Reading an antibody interface with Q960A1

A glutamine on a strand of the target, the protein with UniProt accession Q960A1, meets both chains of this antibody Fv through packing and backbone hydrogen bonds. All structures and binding outcomes here come from computation, not experiment.

Target sequence: LKGDRIELLLPKNIDQFKKFKKDRTVISSGLITRFVSTRNPKEFSQKWISTKYVKEFNEITVNKDSVVVGAALNIQKMADTLTSSLSINIGKEIDSFIQKFSSPQIANFATWTGAIISGAKSSLSVSDLLILFNVLDAKLTLLNNSGELTQVAIEEFAEKKLFATHTIVNAIFSRSLTGFLFCLKLGETSEQDSTNFNFAALVGNQVSRIFVGLGGQPKRLTSLEVHIDAL

Starting antibody: VH: EVQLVQSGGGLVKPGGSLRLSCAASGFTFSSYAMNWVRQAPGKGLEWVSYIYSSSSYIYYADSVKGRFTISRDNAKNSLYLQMNSLRAEDTAVYYCARGYLDYYYGMDVWGQGTMVTVSS VL: DIQMTQSPSSVSASIGDRVTITCRASQSISSYLAWYQQKPGKAPKLLIYAASSLQSGVPSRFSGSGSGTYFTLTISSLQAEDFAVYFCQQSYKTPWTFGGGTKVDIK

Computed backbone of the complex, before any changes:
Amino acid sequence: LKGDRIELLLPKNIDQFKKFKKDRTVISSGLITRFVSTRNPKEFSQKWISTKYVKEFNEITVNKDSVVVGAALNIQKMADTLTSSLSINIGKEIDSFIQKFSSPQIANFATWTGAIISGAKSSLSVSDLLILFNVLDAKLTLLNNSGELTQVAIEEFAEKKLFATHTIVNAIFSRSLTGFLFCLKLGETSEQDSTNFNFAALVGNQVSRIFVGLGGQPKRLTSLEVHIDAL
Amino acid sequence: EVQLVQSGGGLVKPGGSLRLSCAASGFTFSSYAMNWVRQAPGKGLEWVSYIYSSSSYIYYADSVKGRFTISRDNAKNSLYLQMNSLRAEDTAVYYCARGYLDYYYGMDVWGQGTMVTVSS
Amino acid sequence: DIQMTQSPSSVSASIGDRVTITCRASQSISSYLAWYQQKPGKAPKLLIYAASSLQSGVPSRFSGSGSGTYFTLTISSLQAEDFAVYFCQQSYKTPWTFGGGTKVDIK
Repeated sequence: LKGDRIELLLPKNIDQFKKFKKDRTVISSGLITRFVSTRNPKEFSQKWISTKYVKEFNEITVNKDSVVVGAALNIQKMADTLTSSLSINIGKEIDSFIQKFSSPQIANFATWTGAIISGAKSSLSVSDLLILFNVLDAKLTLLNNSGELTQVAIEEFAEKKLFATHTIVNAIFSRSLTGFLFCLKLGETSEQDSTNFNFAALVGNQVSRIFVGLGGQPKRLTSLEVHIDAL
Repeated sequence: EVQLVQSGGGLVKPGGSLRLSCAASGFTFSSYAMNWVRQAPGKGLEWVSYIYSSSSYIYYADSVKGRFTISRDNAKNSLYLQMNSLRAEDTAVYYCARGYLDYYYGMDVWGQGTMVTVSS
Repeated sequence: DIQMTQSPSSVSASIGDRVTITCRASQSISSYLAWYQQKPGKAPKLLIYAASSLQSGVPSRFSGSGSGTYFTLTISSLQAEDFAVYFCQQSYKTPWTFGGGTKVDIK
């Protein structure tokens, strides 16, 4: 009887989420029905909780210094928000790059958090969204099991494997970023293939940020940044 | 001109109640988190409570949990602190302060302070 | 809770002196550190955010440095209006916590 049911909670706000989370597995999918239907029988006894309807995870806040994107937003909504809130050079490149690794249908339903967690867990895959977050110096607001909030850089989230003990509440991007963003991905046969290599650079900012993805976490090219900043 | 203007302090007996108000002007109030910070006479600063730009996430210091209630009315650009079951150790100057969802920016705008005295 | 330890608790200095105040966190707070100035009878005023960023309207003689667990506020040439109490505050993890304060007296 246990293996015949899936228990999924759909909290409406962060207080309900904190109350019900306990030992449940968090679902960051924008397609809850498809997520449930693709589970194998061994997963039917798992207890799950969704972020999809949590009010605070669906919020966007823009002020003069930062743009804040809630954890339950889909990739396309995040892209649109960043494009309209960041400098035109950076926003245009974000929009262009996201279309190279995500079809419009996927981008309108998949959450950015699902993609970030998948990328941060991987020791072998190359994640396009994760390298974009690294080059933009994204910060994450995290909620622990005690209801405490903390903020960390995207690098720390992946390095310390904080996805195992924390829930992402939102992402924060600085509106003070300047210069030019350049992003590249290479697959085996086409633009929609899995990425074998990616590269992201923000130059002409006060401090350059340059990353390469060869497998696992993006690697920062600090020596190249120093040479570029010296010019 | 960005400002926070406070009201509502005073003298109250132990066990009593007070409601502090903080009126915001010169900025988009609904885009910012808000704080209450207190300072007992001759003492340092103690963070009391925090409320998100929406009213959905609220945090209290353990010393006031269950007795104090923070709230905001974004239509009126106003922040409130309802203080119940007041104790002598709650005697302090209470400040409202503007914060950010990005924690890097600290509390960059402060009200003038409101004295709360809890005495028999 | 993250405990913030400030030192010294007070300092007496002459106008023109360099004054350095330190703040130590009980665990890493990255650069989520702010410095406030409070004059008698007044609300605190933000001086430095993000450990080293100078708040708008604050004189350039104020500077902050540090990351992780050790932070400093430096006043490069003390002025008469710098007589105040200075507080550090971490914003890395709730609850936000302040240092005990450093009183700067001018001789």

Numbering is sequential along each chain. Antibody residues are marked heavy-chain or light-chain, and unmarked residues belong to the target. The parent is the best design so far.

1. Problem: Light-chain T94 in CDR-L3 hydrogen-bonds twice to the backbone of L149. What does light-chain T94F do? Solution: It scores level with the parent and is not kept. Phenylalanine only grazes L149, but new contacts elsewhere, including heavy-chain Y59 bonding to the G147 backbone, may compensate.

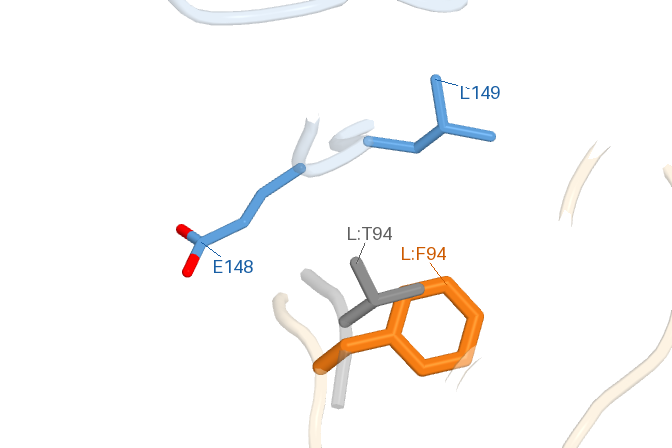
Light-chain T94F, with the old side chain gray, the new one orange, and target E148 and L149 blue. Each close-up shows one of several predicted models, with close polar atoms joined by dashes; the discussion ignores those that don't recur across predictions.

2. Problem: Heavy-chain Y52 brushes V169, light-chain A34 has no stable contact, and light-chain K93 rests against E148 and T150. What follows from heavy-chain Y52W + light-chain A34N + light-chain K93R? Solution: Predicted binding hardly moves, so the parent stays. Tryptophan lies against E56 and V169, asparagine finds no partner, and arginine keeps lysine's contacts.

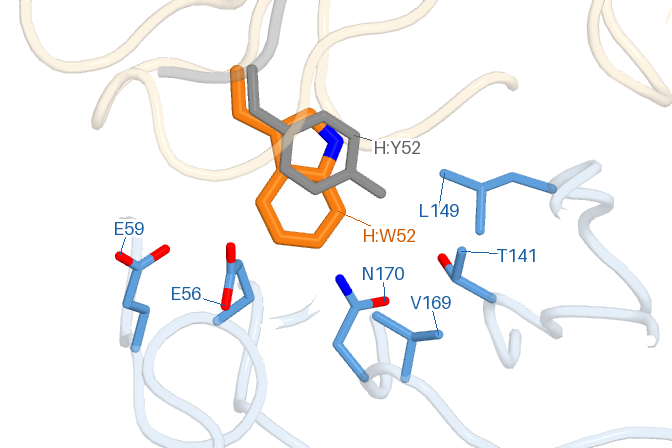
Heavy-chain Y52W near target E56, E59 and V169.

3. Problem: How does heavy-chain Y52W fare alone, replacing the CDR-H2 tyrosine that skims V169? Solution: It scores slightly above the parent and is kept. The larger ring reaches both E56 and V169, probably burying more surface.

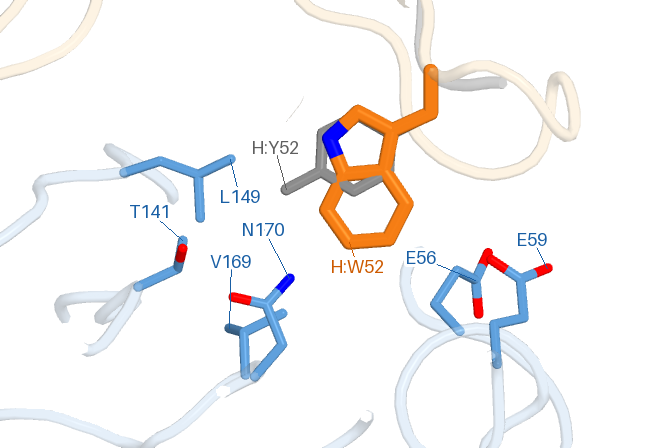
Heavy-chain Y52W with target E56, L149 and V169.

4. Problem: Heavy-chain W52 now covers E56 and V169, while light-chain T94 bonds to L149. What about heavy-chain W52S + light-chain T94Y? Solution: The design is expected to be a far weaker binder and is dropped. No reliable pose emerges. Lost ring packing and added bulk beside L149 could each contribute.

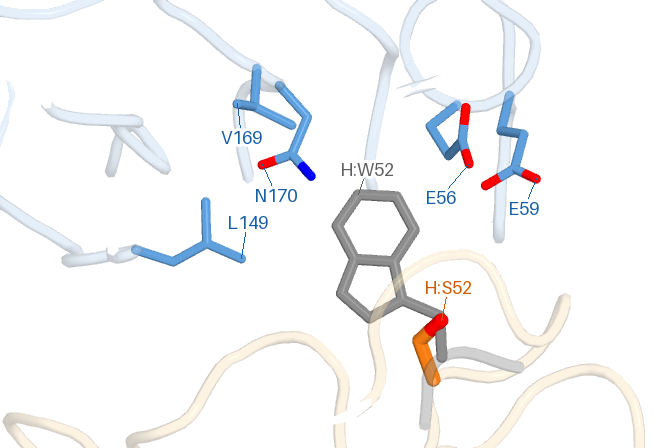
Heavy-chain W52S near target E56 and V169.

5. Problem: Light-chain Y32 leans on Q151, and light-chain K93 on T150. What does light-chain Y32E + K93Q bring? Solution: The modelled interaction gets much weaker, and the parent stands. The antibody cannot be placed with confidence. Losing a ring, or making the chain more negative near E148 and E156, might be responsible.

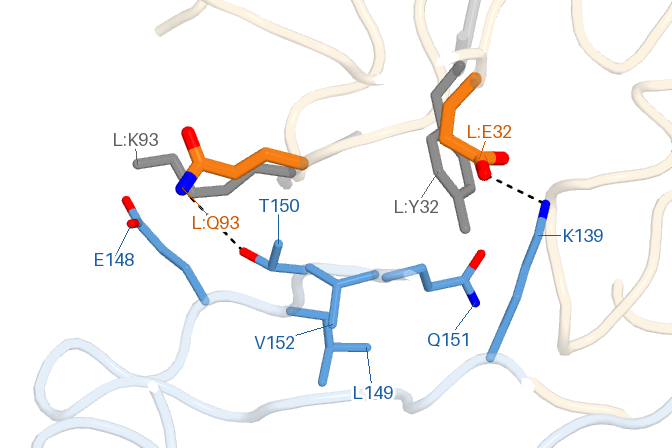
Light-chain Y32E + K93Q near target K139, E148, T150 and Q151.

6. Problem: Heavy-chain I58 grazes K18, and light-chain R24 has no lasting target contact. What happens with heavy-chain I58K + light-chain R24Q? Solution: The pair scores above the parent and is carried forward. Neither new residue steadily touches the target, and light-chain Y92 loses its hydrogen bond to E156, so the contacts leave the gain unexplained.

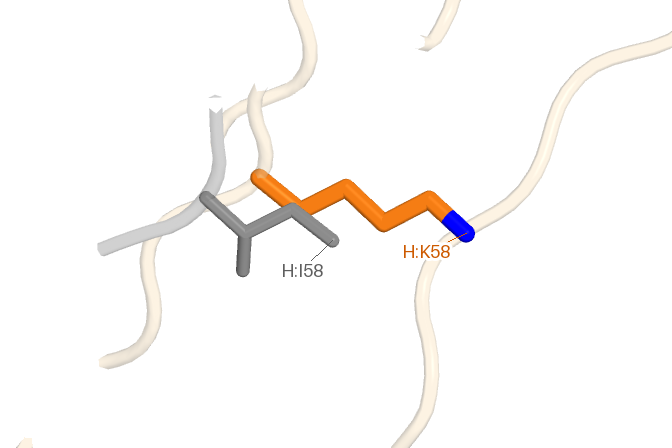
Heavy-chain I58K, with no target residue near enough to draw.

7. Problem: Heavy-chain S31 in CDR-H1 bonds to the V62 backbone and to N63, which it also lies against. How does heavy-chain S31H compare? Solution: Predicted binding is about equal, and serine stays. Histidine retains those contacts and adds packing against V62, which apparently counts for little.

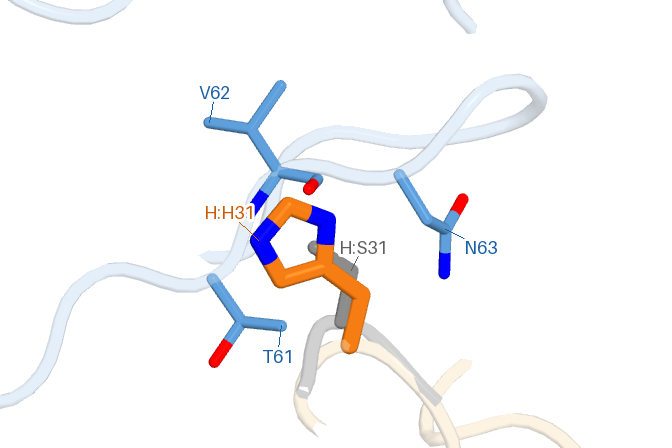
Heavy-chain S31H beside target T61, V62 and N63.

8. Problem: Heavy-chain S54 hydrogen-bonds to E59. What is the effect of heavy-chain S54G? Solution: The modelled interaction holds steady, and the parent remains. Glycine only brushes K55 and E59, but a new bond from heavy-chain Y57 to K18 may offset the missing hydroxyl.

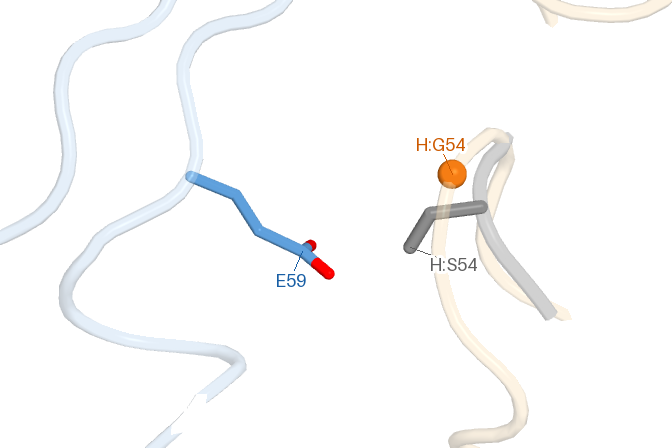
Heavy-chain S54G beside target E59.

9. Problem: Heavy-chain S55 and G99 lack stable contacts, while light-chain Y32 rests on Q151. What comes of heavy-chain S55G + heavy-chain G99S + light-chain Y32W? Solution: The trio scores about level and is set aside. Tryptophan spreads across K139, Q151 and V152 and bonds to Q151, while the other two remain out of contact. Heavy-chain S54 and S56 lose their bonds to E59, possibly cancelling a benefit.

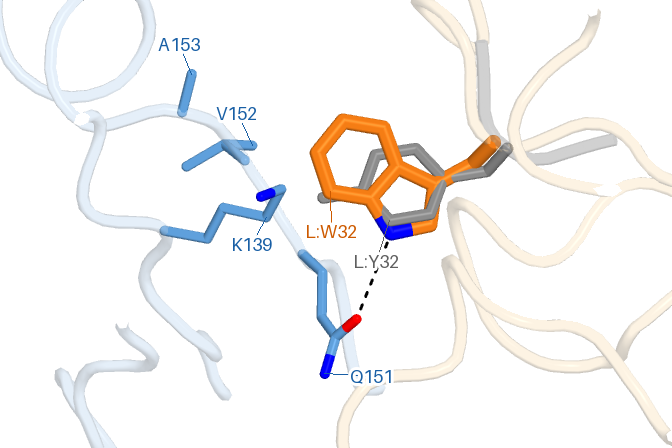
Light-chain Y32W near target K139, Q151 and V152.

10. Problem: Heavy-chain L101 in CDR-H3 nestles against T61 and V68, and its backbone bonds to Q151. What if it changes alongside two of the preceding mutations, giving heavy-chain G99S + heavy-chain L101F + light-chain Y32W? Solution: The design scores far below the parent and is discarded, with no trustworthy pose. Trial 9 tolerates the two shared mutations, so suspicion falls on phenylalanine, whose rigid ring may not fit leucine's space.

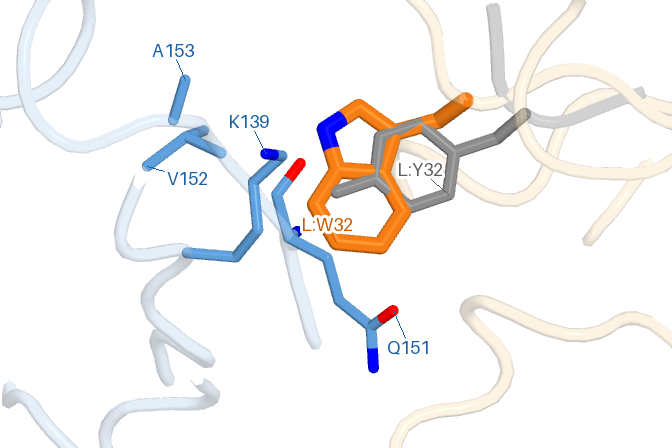
Light-chain Y32W with target K139, Q151, V152 and A153.

11. Problem: Light-chain Y32 in CDR-L1 contacts just Q151. What does light-chain Y32W do by itself? Solution: This design is expected to be a stronger binder and becomes the parent. Tryptophan covers K139, Q151 and V152 and hydrogen-bonds to Q151, while light-chain Y92 regains its bond to E156. A broad ring with an NH donor plausibly suits this partly polar surface.

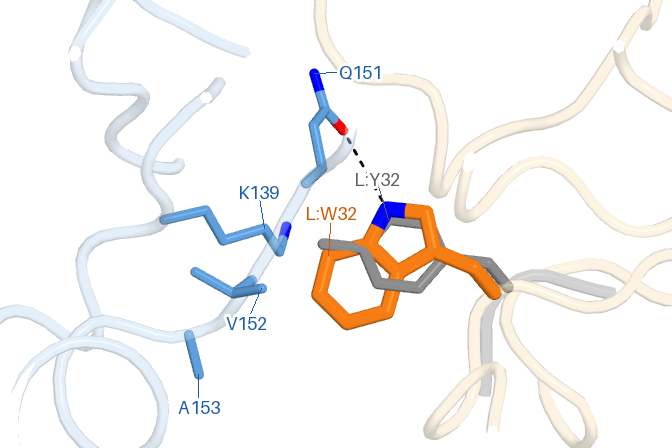
Light-chain Y32W beside target K139, Q151 and V152.

12. Problem: Heavy-chain S53 skims T61, heavy-chain S55 has no steady partner, and light-chain W32 spans K139, Q151 and V152. Where does heavy-chain S53Y + heavy-chain S55G + light-chain W32Y land? Solution: It scores much like the parent, which stays. Light-chain Y32 reaches only Q151, but heavy-chain Y53 lies against E59 and bonds to it, perhaps making up the difference.

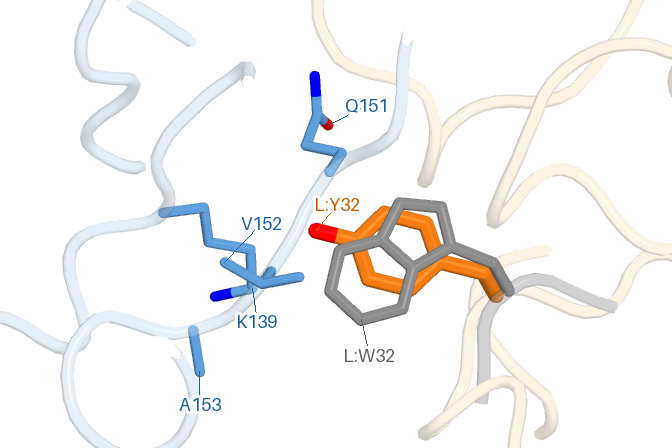
Light-chain W32Y beside target K139, Q151 and V152.

13. Problem: Light-chain T94 holds the L149 backbone through both its own backbone and its hydroxyl. How does light-chain T94Y fare alone? Solution: The modelled interaction gets weaker, so threonine stays. Only the bond between backbones survives, suggesting that tyrosine's hydroxyl sits too far out to substitute.

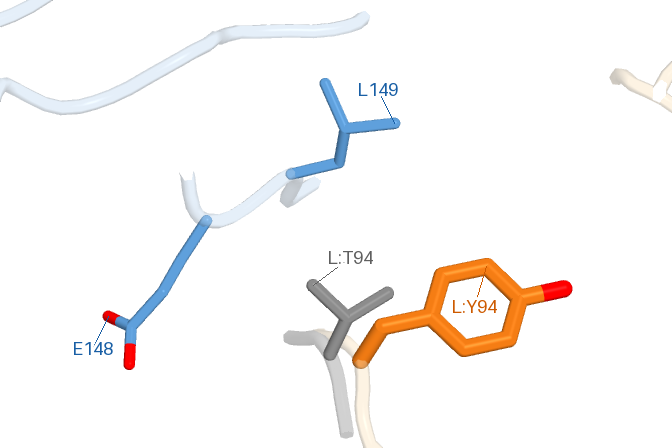
Light-chain T94Y near target E148 and L149.

14. Problem: Given the same two bonds to L149, what does light-chain T94N do? Solution: It scores below the parent and is dropped. Asparagine also keeps only the bond between backbones. Threonine's hydroxyl therefore seems useful, although phenylalanine's even result in an earlier parent suggests that its loss can be offset.

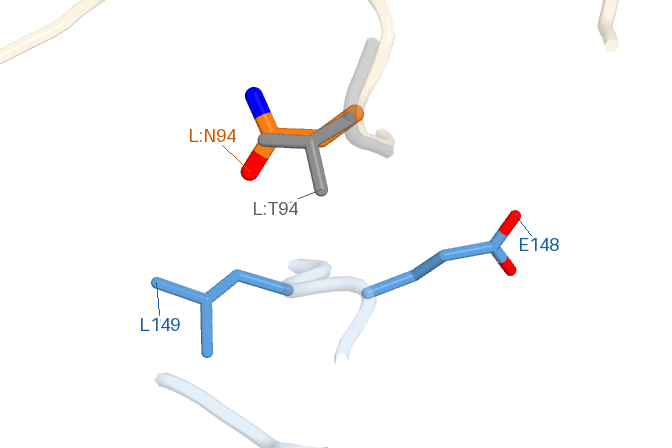
Light-chain T94N near target E148 and L149.

The best design comes from trial 11 and carries heavy-chain Y52W + I58K and light-chain R24Q + Y32W. It is expected to be a far stronger binder than the start, and its interface is predicted with confidence.

Final antibody: VH: EVQLVQSGGGLVKPGGSLRLSCAASGFTFSSYAMNWVRQAPGKGLEWVSYIWSSSSYKYYADSVKGRFTISRDNAKNSLYLQMNSLRAEDTAVYYCARGYLDYYYGMDVWGQGTMVTVSS VL: DIQMTQSPSSVSASIGDRVTITCQASQSISSWLAWYQQKPGKAPKLLIYAASSLQSGVPSRFSGSGSGTYFTLTISSLQAEDFAVYFCQQSYKTPWTFGGGTKVDIK

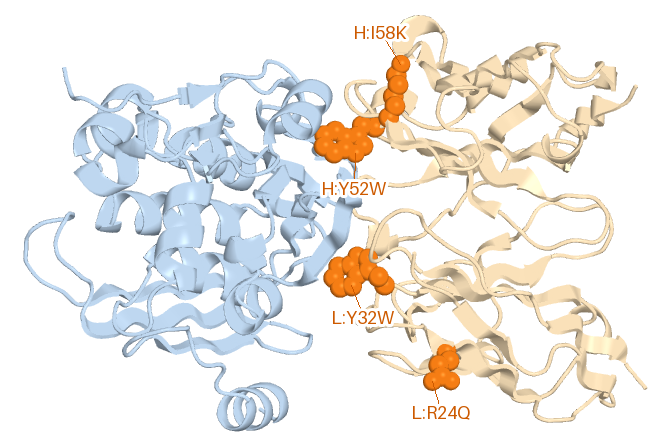
The final complex, with the target pale blue, the antibody pale orange, and side chains that differ from the start as orange spheres.

The predictions favor a binder that grips the strand from L149 to V152 with backbone hydrogen bonds, supplied by heavy-chain L101 and Y103 and light-chain Y92 and T94. Heavy-chain D102 adds a salt bridge to K139, though no trial tests it. Around this core, tryptophan is favored at light-chain 32, over K139, Q151 and V152, and slightly favored at heavy-chain 52, against E56 and V169. Heavy-chain K58 and light-chain Q24 score well as a pair, for no evident reason.

The predictions also favor keeping threonine at light-chain 94, rather than tyrosine or asparagine, and probably leucine at heavy-chain 101. Heavy-chain 31 and 54 appear more forgiving. The combinations to avoid are those tried here that shrink heavy-chain 52, enlarge heavy-chain 101, or make light-chain 32 acidic while removing the charge at light-chain 93.